# Mutating a minibinder against a Vibrio HU family DNA-binding protein

Target sequence: MAVYNIRYLDKEKETIKSETVYMRSLGVAKASATTQATENTFKIEISDVVDKLLAFRYATGKWDEELIKTEKGNEMNRKELVDQIAEKADINKKEADAALKAIIDGITTTLADG

Starting binder: SSPALKEILYSFLDNRFENVSLKKREIALEDAIQDLSEVIEEVRDNPRLRKRLQEMRDILIEYRAEVIAAMQQ

All structures and binding changes were predicted by computation, and none was confirmed by measurement.

## Helix 3 and helix 1

The first variant, combining K6N, E18G and L60I, was likely a poorer binder than the starting design. In helix 3, isoleucine 60 rested on target I103 just as leucine had, while binder positions 6 and 18 had no lasting contact before or after. New contacts appeared from binder S2 to target K88 and from binder E66 to target R24, so the contacts did not explain the decline.

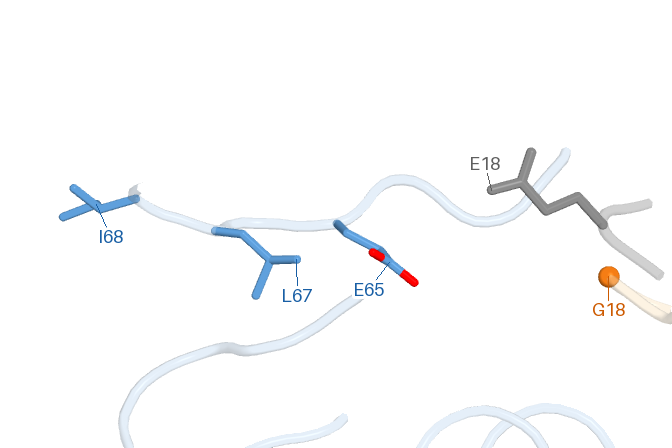
E18G is shown with the old residue in gray, the new in orange, and target E65, L67 and I68 in blue. Only one of the repeated predictions is pictured each time, with dashes for its possible hydrogen bonds; only those that persist from model to model count as bonds in the text.

With R48K, binding was expected to fall far below that of the incumbent, still the starting design. This helix 3 arginine had hydrogen-bonded to the backbone of target D90 and formed a salt bridge with target E95. The lysine variant could not be placed reliably. Since lysine keeps the charge, arginine's reach and hydrogen-bonding geometry probably mattered.

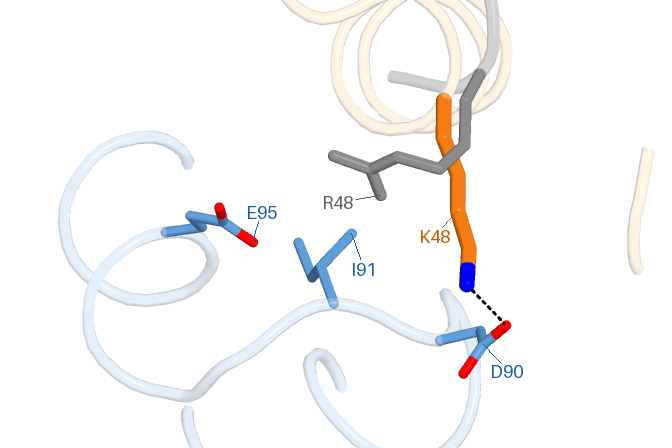
R48K is shown with target D90, I91 and E95.

The predicted affinity of the P3Y, L9P and V39I variant came out far behind. Binder L9 had leaned on target I85, V39 had grazed target A102, and P3 had no stable partner. No trustworthy complex emerged. Proline may have broken helix 1 at position 9, although that mutation was not isolated.

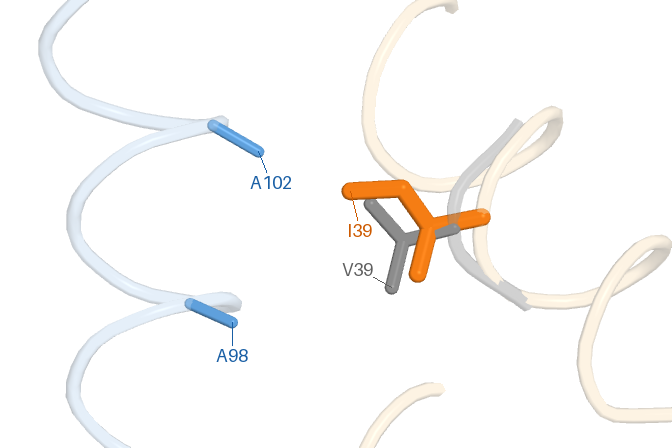
V39I is overlaid on the earlier pose, with target A98 and A102.

## The contact face of helix 2

A28V made modelled binding much weaker. The alanine had nestled against target I107 and T110, and with valine the binder's placement became uncertain. The site probably lacked room for a branched side chain, and valine also suits helices less well.

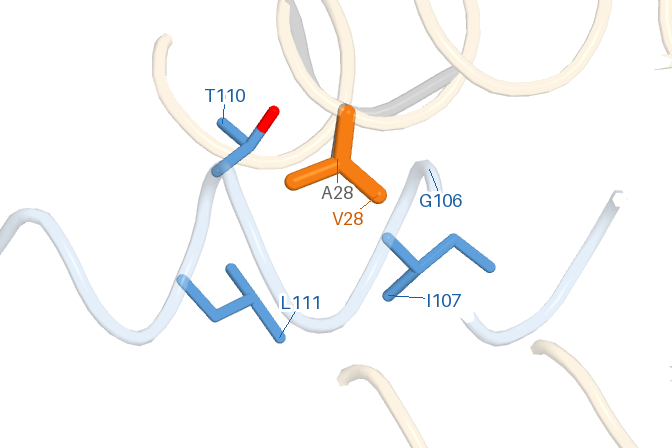
A28V is overlaid on the earlier pose, with target G106, I107, T110 and L111.

Pairing D14T with A32M brought a probable large impairment. Binder D14, in helix 1, had only brushed target G27, whereas A32 had sat against target I103. The variant gave no dependable arrangement. Methionine may have crowded the interface, but D14T could also have contributed.

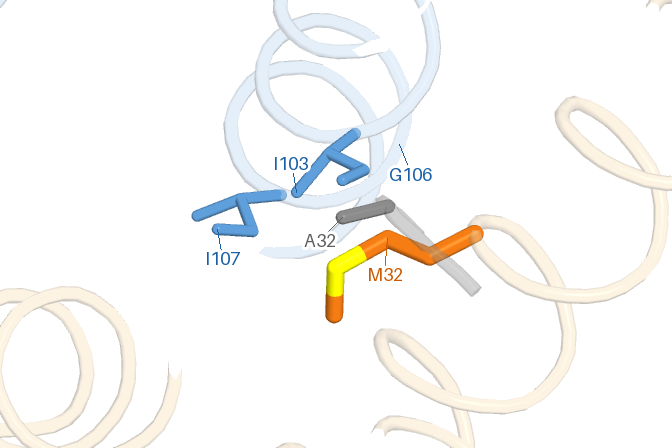
A32M is shown with target I103, G106 and I107.

K24M was predicted to make the design bind better, and this variant became the incumbent. Lysine had touched target L111 and hydrogen-bonded to the backbone of target G114. Methionine gave up that bond and lay across target T110 and L111, while binder I8 lost contact with target K88. A flexible, uncharged side chain apparently suited this largely nonpolar patch better.

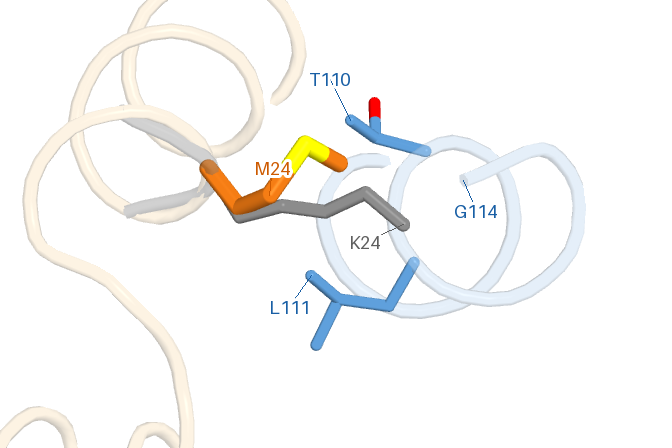
K24M is shown in the new pose, with target T110, L111 and G114.

Adding S2P and A28V likely gave a far poorer binder than the new incumbent. Binder S2 had only skimmed target K88, while A28 had still fitted against target I107 and T110. The complex could not be modelled with confidence, as with A28V alone, making valine the likelier cause.

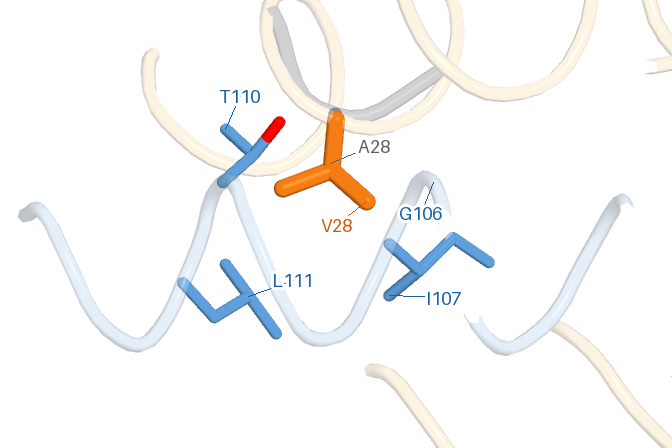
A28V is superimposed on the earlier pose, beside target G106, I107, T110 and L111.

With A4I, D14Q and M24Y, binding was expected to decrease sharply. In helix 1, A4 had contacted target K88 and D14 had hydrogen-bonded to target S25, while M24 in helix 2 had covered target T110 and L111. No reliable placement was found. Each mutation enlarged a contacting residue, so crowding was plausible at any of them.

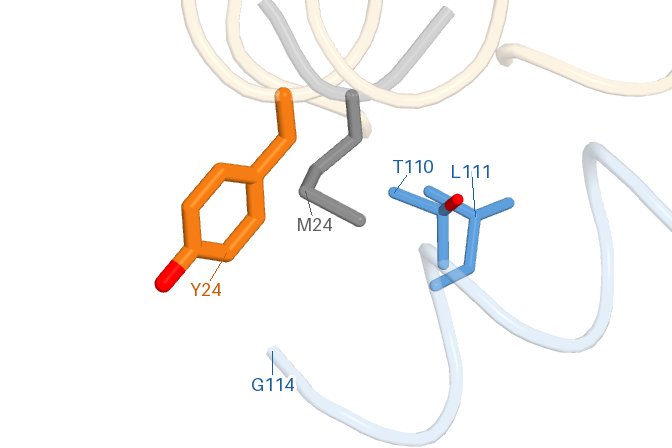
M24Y is shown with target T110, L111 and G114.

## Charged residues along the interface

The computed affinity of the D31R and L49V variant came out ahead, and both mutations joined K24M in the incumbent. In helix 2, arginine kept aspartate's contact with target G106 but lost its hydrogen bond to target T110. In helix 3, the shorter valine still met target E95 but no longer I91. Binder D35 also lost its bond to the backbone of target G106. These losses did not explain the gain, and neither mutation could be credited separately.

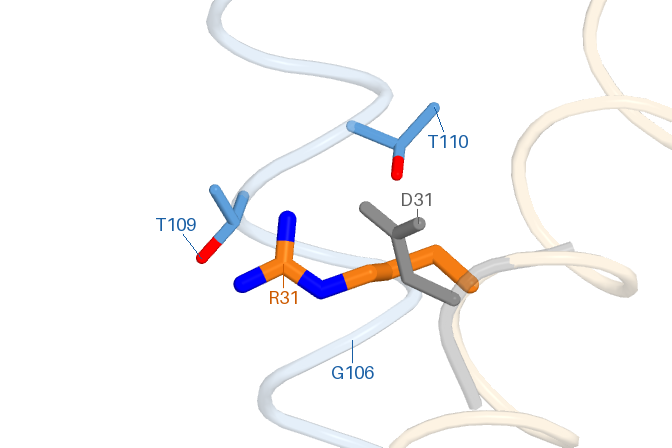
D31R is shown with target G106, T109 and T110.

Together, R31M, R48K and L60K made predicted binding much weaker. Binder R31 had rested on target G106, L60 had rested on target I103, and R48 had by then directed both its hydrogen bond and its salt bridge to target D90. The variant had no convincing bound structure. R48K had already been harmful alone, and a charge beside target I103 may have added to the cost.

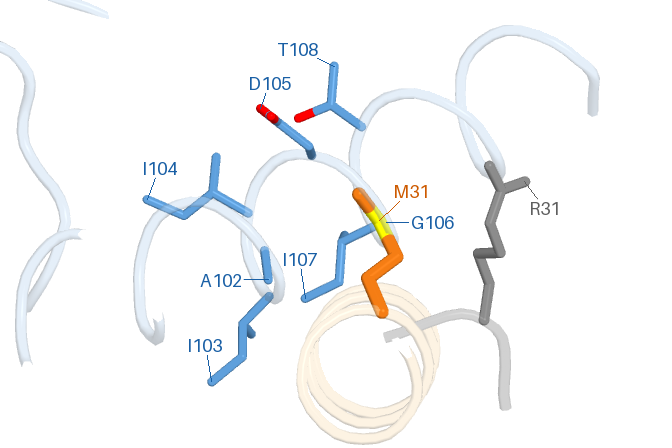
R31M is overlaid on the earlier pose, with target A102 through T108.

R16M, I27R and D35N amounted to a probable improvement, and all were carried forward. In helix 1, methionine kept arginine's contact with target I107, offering it a nonpolar partner. In helix 2, R27 only grazed target T110, where isoleucine had packed, while N35 stayed against target A102 and added a hydrogen bond to its backbone. Asparagine can donate such a bond and charged aspartate cannot, which may have helped, though no variant separated these effects.

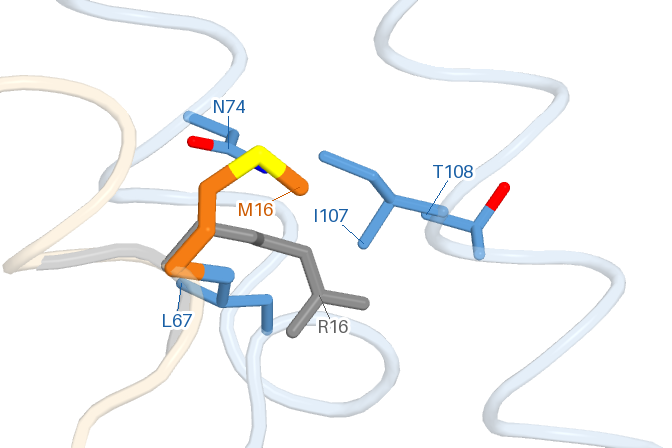
R16M is shown in the new pose, with target L67, N74, I107 and T108.

## The periphery and the nonpolar face of helix 1

With E42S and D58S, the design was predicted to bind about as well, so the incumbent stayed. These positions in helices 2 and 3 had no persistent target contact as either acids or serines, which probably made their charges dispensable.

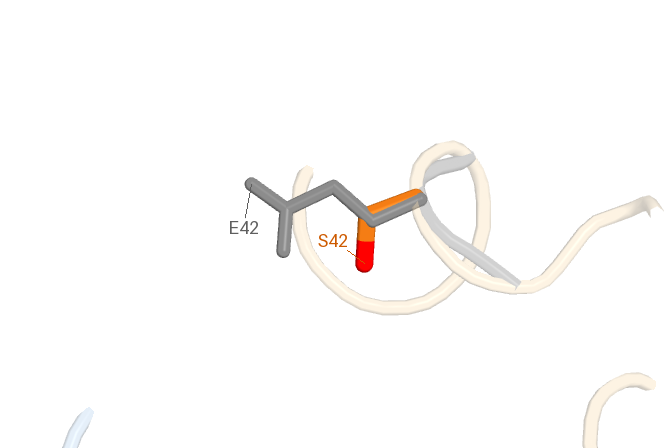
E42S is shown in the new pose, with no target residue near enough to draw.

N19G was likely on par with the incumbent and was not kept. Neither residue at this loop position engaged the target steadily. The binder shifted on the target, but the asparagine side chain appeared unnecessary.

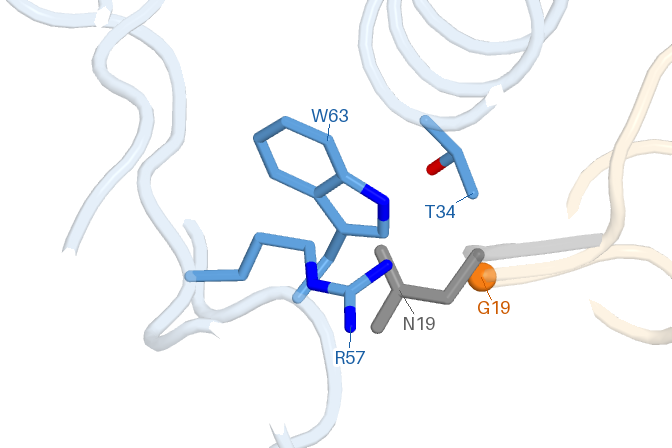
N19G is shown in the new pose, with target T34, R57 and W63.

Once L13R and V39I were introduced, binding was expected to drop steeply. Position 13 in helix 1 lost its light touch on target I107, while position 39 in helix 2 went from brushing target A98 and A102 to resting on A102. The binder moved, and its F17, V49 and R52 gained contacts with target L111, I91 and A89, respectively. Those gains did not explain the drop. A charge near the nonpolar face may have been costly, but V39I could not be excluded.

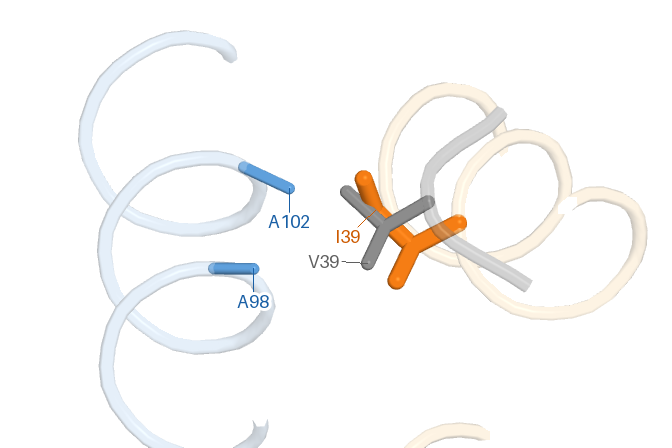
V39I is shown with target A98 and A102.

The modelled affinity of the F12L and I61R variant came out about even, leaving the incumbent in place. In helix 1, phenylalanine had spanned target L81, L100 and I104, whereas leucine reached only L81. Binder M16 picked up target I104, perhaps compensating. Position 61 in helix 3 had no regular target partner in either form.

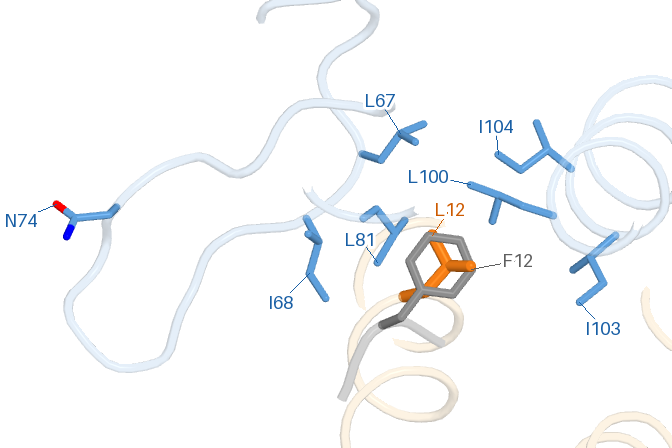
F12L is shown with target residues including L81, L100, I103 and I104.

K23R, E30D and E42S made no appreciable difference to predicted binding and were not retained. None of these helix 2 positions held a target contact before or after, and the first two mutations preserved charge, consistent with the small effect.

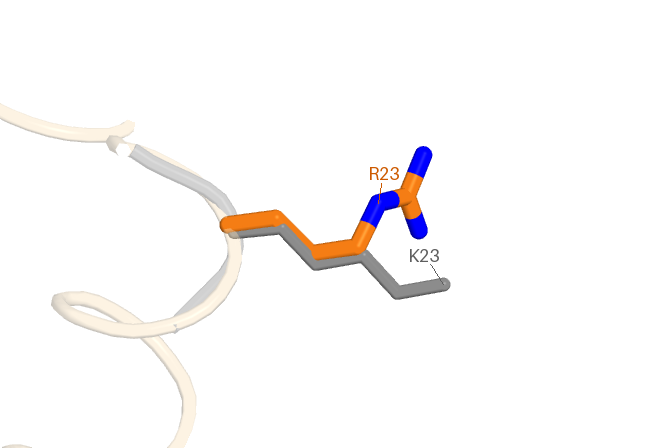
K23R is shown in the new pose, with no target residue close enough to draw.

## The whole interface

The best design carried R16M, K24M, I27R, D31R, D35N and L49V. It was predicted to bind far better than the starting design, through a confidently modelled interface.

Final binder: SSPALKEILYSFLDNMFENVSLKMRERALERAIQNLSEVIEEVRDNPRVRKRLQEMRDILIEYRAEVIAAMQQ

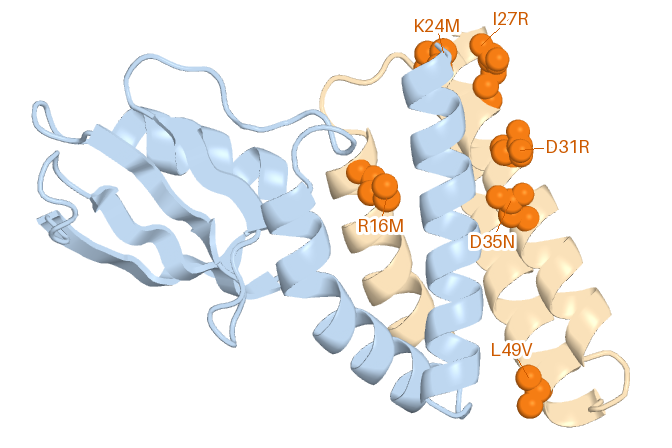
The final complex is shown with the target in pale blue, the binder in pale orange and the mutated side chains as orange spheres.

The predictions favored a nonpolar binder face: F12 against target L81, L100 and I104; M16 and F17 against target I107; V20 and M24 against target L111; and L36, M56 and L60 across target I85, A99 and I103. Methionine in place of lysine at binder position 24 was the only gain isolated, while leucine seemed tolerable at 12. Small side chains appeared to suit binder positions 28 and 32, with firmer evidence at 28.

Among polar contacts, the predictions favored arginine at binder position 48, which joined binder R52 in pairing with target D90. Binder N35, bonded to the backbone of target A102, was favored only as part of a group, as were M16, R27, R31 and V49.

The clearest mutations to avoid were R48K and A28V. Combined variants also cast suspicion on proline within helix 1, tyrosine at 24, methionine at 32, isoleucine at 39 and positive charge at 13 or 60. The mutations tried at binder positions 19, 23, 30, 42, 58 and 61 left predicted binding about the same.